A minibinder for a Theileria serine hydrolase domain

The target is a serine hydrolase domain-containing protein from Theileria, possibly just one domain of it.

Target sequence: MKLNVLFLHGLVQTPEMLSESFSNLNKSLSKILNITYLKSPYELKNFPAFCKITSEKTDEEIKELEKIVRENYYRRKGKKNTYGGTWFFTDSDGNYSPQLKNVKIIGLEESLDFVLNECKRTNCDGLLGFSQGSLISAILAKKTLNDPTLGWKAKFCILFSSPMPYATSLNTLLTSGDKIKTPSLHILGKSDVMVPNHRSLLLTECFVDPIIHYHEGGHDIPHSDDVSVYENFLSKFL

Starting design: MTDKQIVQYMIAVAMDFFDDNPTISEEDFIDEVMALLDEKSGGQLITDGNAHVFRRLLRAVYRLEKEAQQ

Co-folded model of the target and the binder:
Amino acid sequence: MKLNVLFLHGLVQTPEMLSESFSNLNKSLSKILNITYLKSPYELKNFPAFCKITSEKTDEEIKELEKIVRENYYRRKGKKNTYGGTWFFTDSDGNYSPQLKNVKIIGLEESLDFVLNECKRTNCDGLLGFSQGSLISAILAKKTLNDPTLGWKAKFCILFSSPMPYATSLNTLLTSGDKIKTPSLHILGKSDVMVPNHRSLLLTECFVDPIIHYHEGGHDIPHSDDVSVYENFLSKFL
Amino acid sequence: MTDKQIVQYMIAVAMDFFDDNPTISEEDFIDEVMALLDEKSGGQLITDGNAHVFRRLLRAVYRLEKEAQQ
């Protein structure tokens, strides 16, 4: 018997990018998980306001980037092009500025409704999320715990590199009231410079008895990791 | 954005542009896509210091597209 899960991608990602990132772990975990990689309702066509220009690079660094170009080209060739997704915006002009505290969150409720409906349709047991997608997963877990009339709740979450949001409305939503009782496994990259570990640790404080696991990488789903961490956590829900 | 995310965005813009301009020369492709990236980023992505990186990566995309045309 397998656990049904939805896996929510990060900012400017696609379901295909997410499934590729998880493919090695899924070799072992496919015995336990039936995964639906859900596409966010929106695309982010404007550059994020926090986007920074990489400075000068060595020839060796450029060669590594050329390898990434080749890999991404072949993944995309013959498929419908995409700019990557977002679950919400921070203004009505289609921008995403995660560092701003005083923003109007646009599209979040629609994304939450969409994810909730897909959870019901697939008989979802738990949520997996990466980065922005893990934030959505945490928010949905909180809202469905607080409102049983929504008719579904996650049995567990696995959250990769989940950011504590700076936006006051989202921060208050996560920190107010009771902690999220949903069992949670939080995966943090020791060298994550996009979502530093202290931000992910703040998010873990919103959960009751969070399990925290570190990998040696950065802002990624670890290509290889100690699979027993995931198996031991998931076995509780079989 | 990480370097990987920037490359992924660049490739999306470049492949869209090539699909619309499949007979374009290599240097015209690079120049036009550089201009598109500059426009789409509000001038924040490409600087004098990193322009050569983007040109080299776009050249790689162009050559892959031309190989695929055969």
């Amino acid at each position: 018997m397998k656990l049904n899960v939805l896996f929510l991608h990060g900012l400017v990602q696609t379901p295909e990018m997410l499934s590729e990132s998880f493919s090695n772990l899924n070799k072992s975990l496919s015995k336990i998980l039936n995964i639906t990689y859900l596409k966010s309702p929106y695309e982010l066509k404007n550059f994020p306001a926090f986007c920074k220009i990489t400075s000068e690079k060595t020839d060796e660094e450029i060669k590594e980037l050329e390898k990434i170009v080749r890999e991404n080209y072949y993944r995309r060739k013959g498929k419908k092009n995409t700019y990557g997704g977002t679950w919400f915006f921070t203004d009505s002009d289609g921008n995403y500025s995660p560092q701003l505290k005083n923003v109007k969150i646009i599209g979040l409720e629609e994304s939450l409704d969409f994810v909730l409906n897909e959870c019901k349709r697939t008989n979802c047991d738990g949520l997996l999320g990466f980065s922005q997608g893990s934030l959505i997963s945490a928010i949905l877990a909180k809202k469905t715990l607080n409102d049983p009339t929504l008719g579904w709740k996650a049995k567990f979450c696995i959250l990769f590199s989940s950011p504590m949001p700076y936006a006051t409305s989202l921060n208050t939503l996560l920190t107010s009231g009771d902690k999220i009782k949903t069992p949670s496994l939080h995966i943090l990259g020791k060298s994550d410079v996009m979502v530093p570990n202290h931000r992910s640790l703040l998010l873990t404080e919103c959960f009751v008895d969070p399990i925290i696991h570190y990998h040696e990488g950065g802002h990624d789903i670890p290509h290889s990791d100690d699979v027993s961490v995931y198996e031991n956590f998931l076995s509780k829900f079989l | 954005m990480t370097d990987k995310q920037i490359v992924q965005y660049m490739i999306a813009v470049a492949m869209d542009f090539f699909d619309d301009n499949p007979t374009i020369s290599e240097e015209d492709f690079i120049d036009e896509v550089m201009a598109l990236l500059d426009e789409k980023s509000g001038g924040q992505l490409i600087t004098d210091g990193n322009a050569h990186v983007f040109r080299r990566l776009l050249r790689a995309v162009y050559r892959l597209e031309k190989e695929a045309q055969q």

All structures and outcomes here come from computational prediction rather than measurement, and real binding may differ.

The 70-residue binder lays its first and third helices against a target helix running from about Asp59 to Arg76. Binder Val7, Ile11 and Leu57 gather around target Val69, while binder Asp3 and Arg56 form salt bridges nearby, with target Lys57 and with Asp59 and Glu66 respectively. The first helix also reaches target Asn81 and Tyr83. The binder's second helix and the loop after it rest on a target loop containing Phe47 and Ile53. Each variant mutates the binder and is compared with the working design, the best one so far.

1. Ala12 to Asp with Gln44 to Arg is predicted to diminish binding. Asp12 forms a salt bridge with target Arg76 but gives up alanine's packing on target Tyr83 and its backbone hydrogen bond to Asn81. Binder Gln8 also loses its backbone bond to target Arg76. Arg44, in a peripheral loop, only settles against target Ala49. The new charge pair may not repay the lost contacts, and both mutations are dropped.

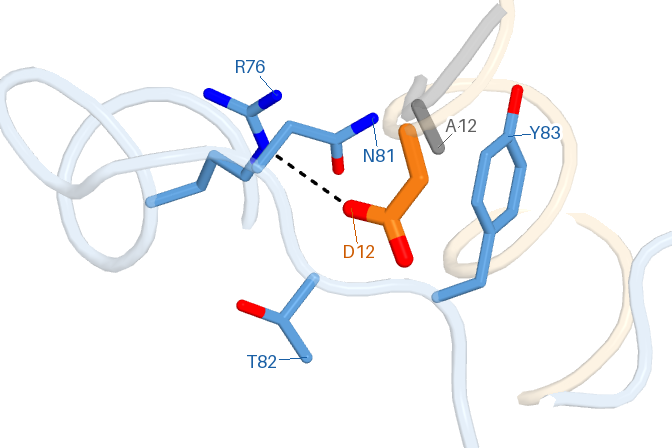
Ala12 to Asp beside target Arg76, Asn81 and Tyr83, with the old side chain gray, the new one orange and the target's residues blue. Only one of the repeated predictions is pictured each time, with dashes for its possible hydrogen bonds; the discussion ignores those that don't recur across predictions.

2. Lys4 to Leu with Met15 to Glu ranks lower. In the first helix, Leu4 only grazes target Ile68, which the lysine lay against. Met15 covered target Tyr73, Arg76 and Lys77, whereas Glu15 pairs with Arg76 and shifts toward Asn81. Binder residues 8 and 12 lose backbone hydrogen bonds as well. A carboxylate is probably a poor substitute for methionine's broad nonpolar contact, and the starting design stays.

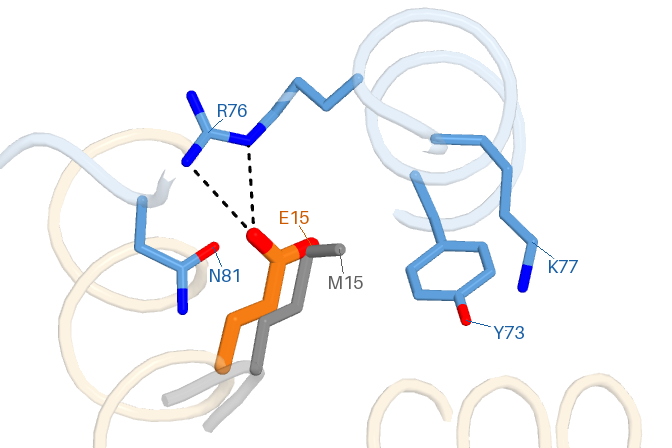
Met15 to Glu among target Tyr73, Arg76, Lys77 and Asn81.

3. Gln5 to Tyr with Tyr9 to Met is predicted to boost binding. Gln5 hardly reached the target, but Tyr5 lies against its nonpolar Val12, Phe50 and Met194. One helical turn along, Met9 keeps target Phe47 and trades Tyr83 for Val12, Leu44 and Asn46. Binder Met1 leaves target Pro48 and Cys51, while binder Thr2 settles on target Phe50 and Cys51 and hydrogen-bonds to the Lys52 backbone. Fuller hydrophobic burial plausibly explains the gain, and both mutations enter the working design.

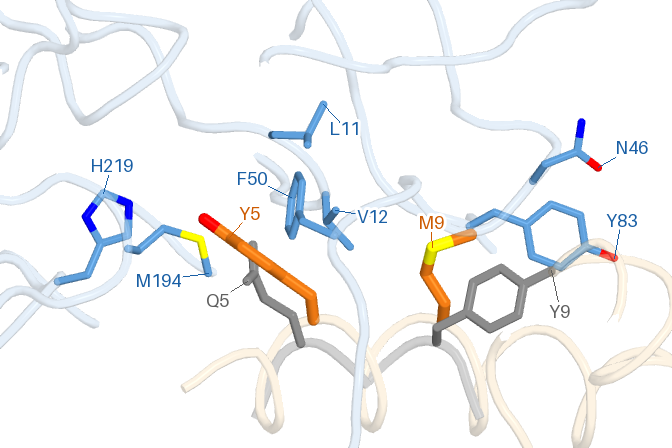
Gln5 to Tyr and Tyr9 to Met near target Val12, Asn46, Phe50, Tyr83 and Met194.

4. With Ile6 to Arg and Phe54 to Tyr, the variant is expected to be a weaker binder. Arg6 retains isoleucine's contacts with target Cys51, Lys52 and Ile53 and adds hydrogen bonds to that loop's backbone. Tyr54, in the third helix, stays on target Ile53 and bonds to its backbone too. However, binder Thr2 loses its hold on the same loop, which may outweigh the added polar contacts. Neither mutation is kept.

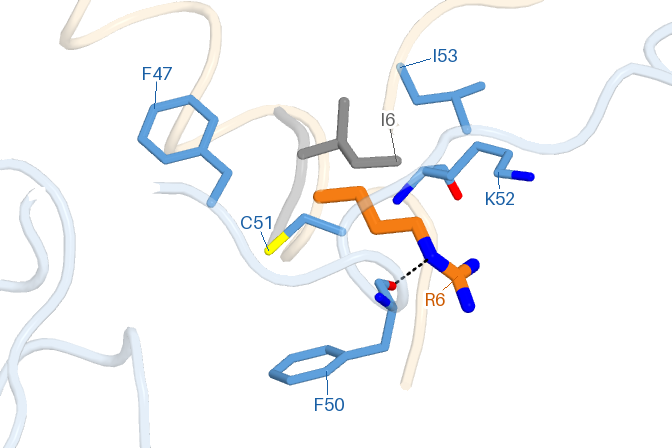
Ile6 to Arg against target Phe50, Cys51, Lys52 and Ile53.

5. Met9 to Tyr with Leu64 to Ile ranks below the working design. The restored tyrosine regains target Tyr83 and bonds to the Lys45 backbone, but leaves Val12 and Leu44. Binder Thr2 loses target Phe50 and Lys52, and binder Lys4 loses a salt bridge to target Asp220. Ile64 touches the same target residues as leucine, Arg70, Tyr73 and Tyr74. Position 9 is thus the likelier cause, with flexible methionine perhaps fitting better than a rigid ring.

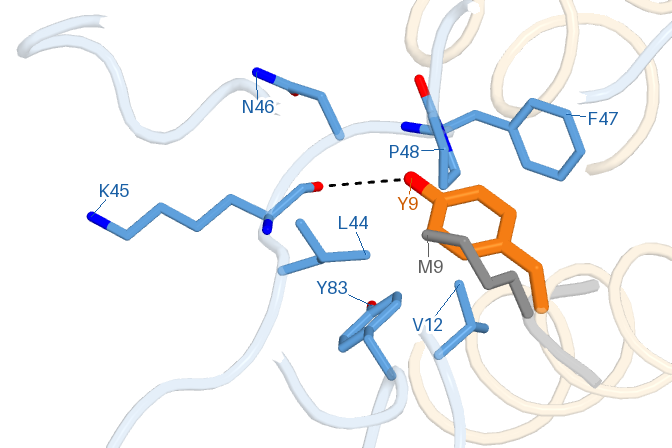
Met9 to Tyr among target Val12, Leu44, Lys45, Phe47 and Tyr83.

6. Lys40 to Gln with Leu45 to Tyr is predicted to diminish binding sharply. Lys40, in the second helix, lay on target Phe47 and bonded to the backbone there and at Lys45, while Gln40 scarcely meets either. In the following loop, Tyr45 keeps target Phe47 and Cys51 and extends to Lys52. Binder Thr2 again loses target Phe50 and Lys52, so the larger ring may be unsettling this loop. The pair is discarded.

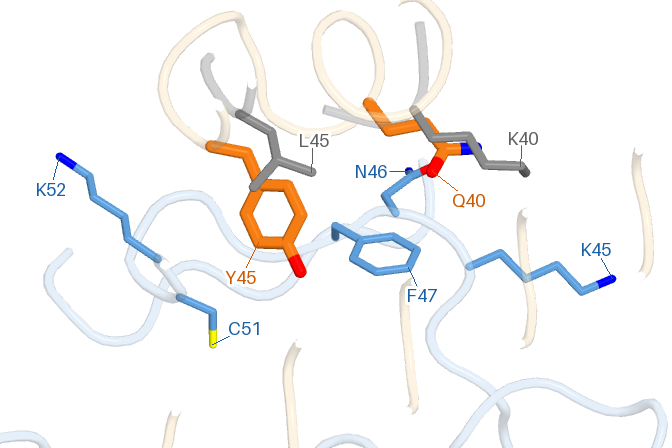
Leu45 to Tyr and Lys40 to Gln by target Lys45, Phe47, Cys51 and Lys52.

7. Ile11 to Met with Ala12 to Ser gives a weaker predicted binder. Met11 keeps target Val69 and Asn72 and reaches on to Tyr73. Ser12 hydrogen-bonds to target Arg76 but, like aspartate, gives up Asn81 and Tyr83. Farther along the helix, binder Thr2 loses its contacts with target residues 50 to 52, hinting that the helix has shifted. The working design is unchanged.

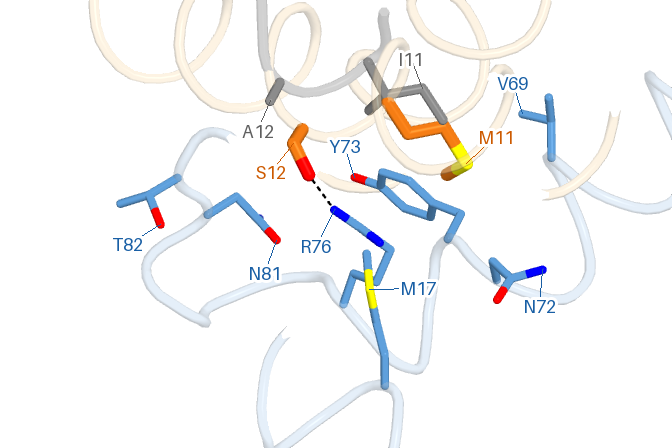
Ile11 to Met and Ala12 to Ser near target Val69, Asn72, Tyr73, Arg76 and Asn81.

8. Met1 to Phe with Tyr5 to Glu ranks far lower. At the binder's tip, Phe1 moves off target Val193 and Met194 onto Leu11, Val12, Pro48, Phe50 and Cys51. Glu5 hydrogen-bonds to target Gln13 and touches Val12 and Met17, but abandons Phe50 and Met194. A charge probably suits this hydrophobic patch poorly, and Phe1 may also displace binder Thr2, whose loop contacts vanish. Both are set aside.

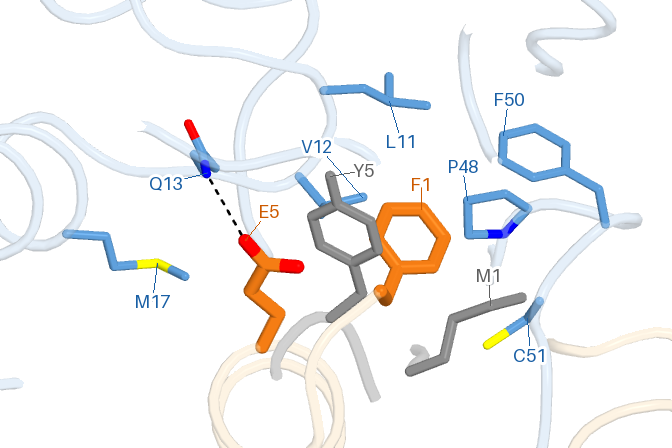
Met1 to Phe and Tyr5 to Glu around target Leu11, Val12, Gln13, Phe50 and Cys51.

9. Ala12 to Pro with Ala60 to Val is expected to make a stronger binder. Pro12 preserves alanine's contacts with target Asn81 and Tyr83 and adds packing on Arg76. Proline usually strains a helix, but its compact ring appears to fit here. In the third helix, Val60 meets target Glu66, Val69 and Arg70, where alanine only brushed Val69. Binder Gln8 also regains a hydrogen bond to target Asn72. Both mutations seem to fill spare room, and both are carried forward.

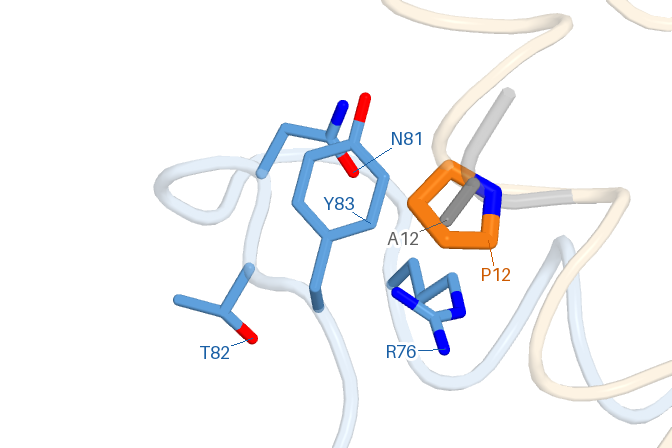
Ala12 to Pro beside target Arg76, Asn81, Thr82 and Tyr83.

10. Lys4 to Leu with Lys40 to Gln leaves predicted binding about the same. Leu4 exchanges the salt bridge with target Asp220 for contact with Ile68. Gln40 now keeps lysine's packing and backbone bond with target Phe47. Neither lysine seems essential, which points toward Glu15 and Tyr45 as the problems in variants 2 and 6. With nothing gained, the working design stands.

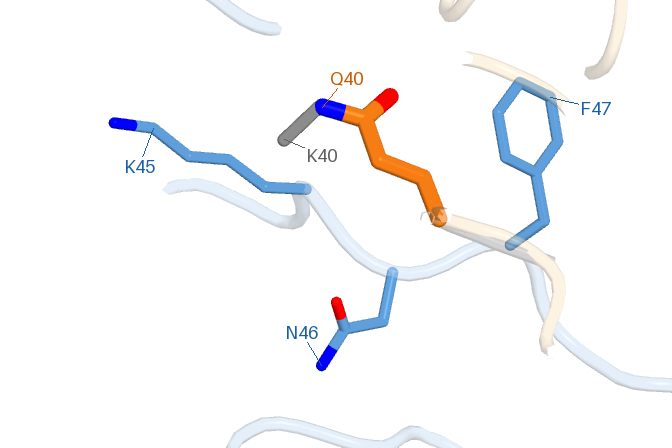
Lys40 to Gln alongside target Lys45, Asn46 and Phe47.

11. Gln8 to Glu with Pro12 to Ala ranks lower. Glu8 retains glutamine's contacts, including the hydrogen bond to target Asn72, and adds salt bridges to Arg75 and Arg76. Ala12 still meets target Asn81 and Tyr83 but no longer packs on Arg76. Since position 8 loses nothing, removing the proline is the more plausible cost. The variant is not adopted.

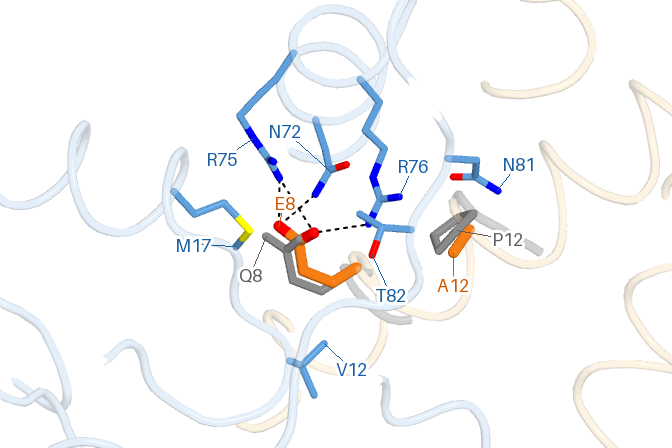
Gln8 to Glu and Pro12 to Ala near target Asn72, Arg75, Arg76 and Asn81.

12. Predicted binding falls steeply with Lys40 to Val and Val53 to Tyr. Val40 holds target Phe47 as lysine did. Tyr53, in the third helix, keeps target Ile53 and Ile62 and adds hydrogen bonds to Glu56 and the Lys57 backbone. Binder Gln8 loses its bond to target Asn72, but the contacts do not explain so large a drop. Tyrosine's bulk or valine's low helix propensity could contribute, and neither is retained.

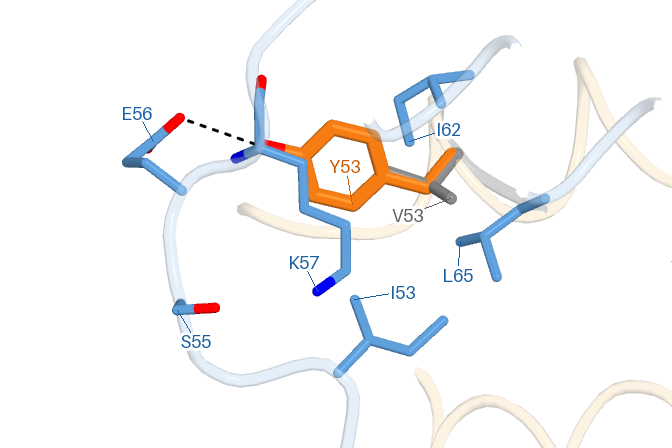
Val53 to Tyr among target Ile53, Glu56, Lys57 and Ile62.

13. Pro12 to Gln with Ala68 to Gln is expected to bind more weakly. Gln12 still lies on target Arg76 and Tyr83, but bonds to the Gly84 backbone in place of Asn81. Binder Gln8 loses its hydrogen bonds to target Asn72 and Arg76, and binder Asp16 loses its bond to target Asn81. Near the binder's end, Gln68 gains packing on target Tyr73 and Lys77, apparently too little to offset the disturbed network. Both mutations are dropped.

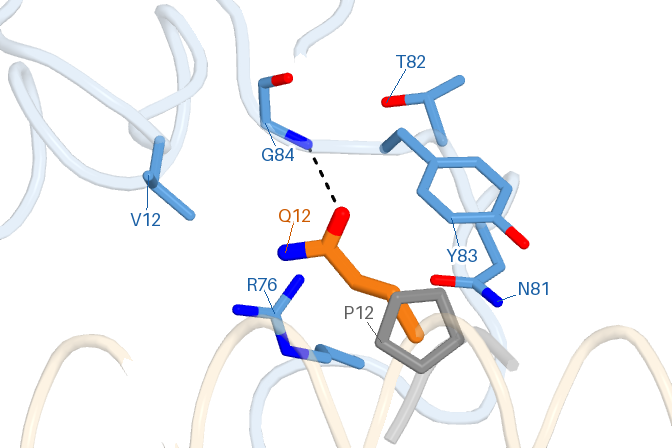
Pro12 to Gln by target Arg76, Asn81, Tyr83 and Gly84.

14. Val7 to Arg with Glu65 to Ala ranks much lower. Val7 sat on target Ile68 and Val69, whereas Arg7 leaves Val69, pairs with Glu20 and comes close to the like charge of Arg75. Ala65 loses glutamate's hydrogen bond and most of its contact with target Tyr73. The binder's pose shifts, and its Thr2 slips off target residues 50 to 52. Either mutation could be responsible, and the working design stays.

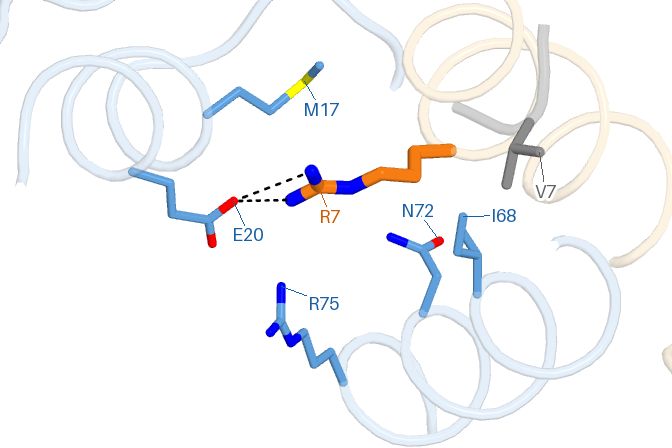
Val7 to Arg near target Glu20, Ile68, Asn72 and Arg75, with the old binder laid onto the new pose.

15. Met9 to Gln with Lys40 to Leu is predicted to diminish binding greatly. Met9 touched target Val12 and the whole stretch from Leu44 to Pro48. Gln9 keeps only Phe47 of these and bonds to the target's Gly84 backbone, while binder Thr2 and Lys4 also lose contacts. Leu40 preserves the hold on target Phe47, so a polar amide in methionine's largely nonpolar site is the likelier cause. The pair is not kept.

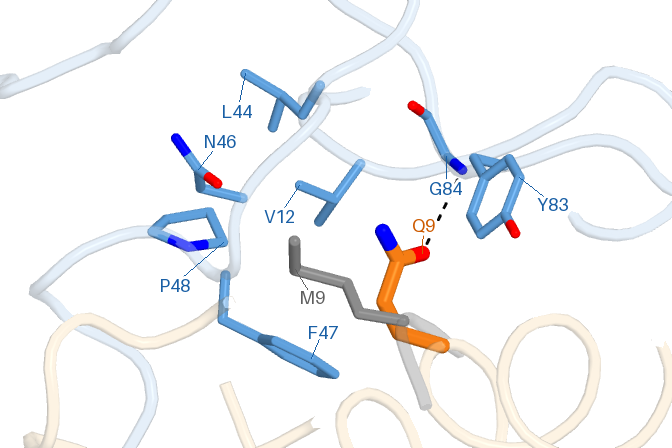
Met9 to Gln among target Val12, Leu44, Phe47, Pro48 and Gly84.

16. Gln8 to Glu with Leu64 to Gly ranks higher. Glu8 leaves target Val12 but keeps Met17 and the hydrogen bonds to Asn72 and Arg76, adding a salt bridge to Arg76, this time with binder Pro12 present. Gly64 gives up leucine's packing on target Arg70, Tyr73 and Tyr74, yet the binder backbone at 64 and 65 now hydrogen-bonds to target Tyr73. Losing the side chain may let the helix approach more closely. Both mutations are kept, though their shares cannot be separated.

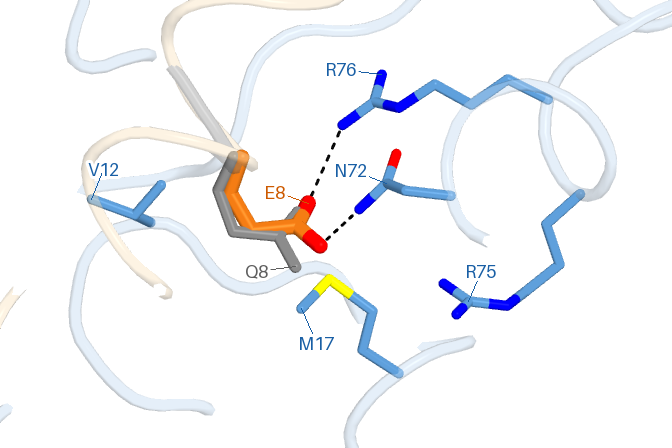
Gln8 to Glu near target Met17, Asn72, Arg75 and Arg76.

Variant 16 is the best design overall. It carries Tyr5, Glu8, Met9, Pro12, Val60 and Gly64, ranks far above the start and has a confidently predicted interface.

Final design: MTDKYIVEMMIPVAMDFFDDNPTISEEDFIDEVMALLDEKSGGQLITDGNAHVFRRLLRVVYRGEKEAQQ

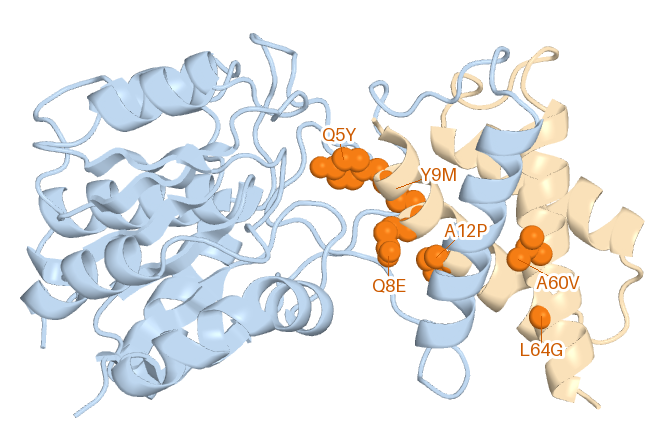
The whole final complex, with the target pale blue, the binder pale orange and side chains that differ from the start as orange spheres.

Because mutations came in pairs, preferences at single positions are inferences. The predictions favor hydrophobic coverage by the binder's first helix: an aromatic ring at 5 against target Val12, Phe50 and Met194, and methionine at 9 along target Leu44 to Pro48. They also favor keeping binder Thr2 seated on target residues 50 to 52, since every variant that loosens it ranks lower. Along the target helix, the favored binder residues are aliphatic, with Val7, Ile11, Leu57 and Val60 surrounding target Val69. Around target Arg76, the best arrangement has binder Glu8 for charge pairing, and Pro12 and Met15 for packing. Target Tyr73 takes hydrogen bonds from binder Glu65 and the backbone of Gly64, while binder position 40, whose backbone bonds to target Phe47, appears to tolerate glutamine as well as lysine.

The predictions disfavor charged or polar replacements at binder positions 5, 6, 7, 9, 12 and 15, and bulky tyrosine at 45 or 53. Extra salt bridges and hydrogen bonds appear worthwhile only when the surrounding packing and backbone contacts survive.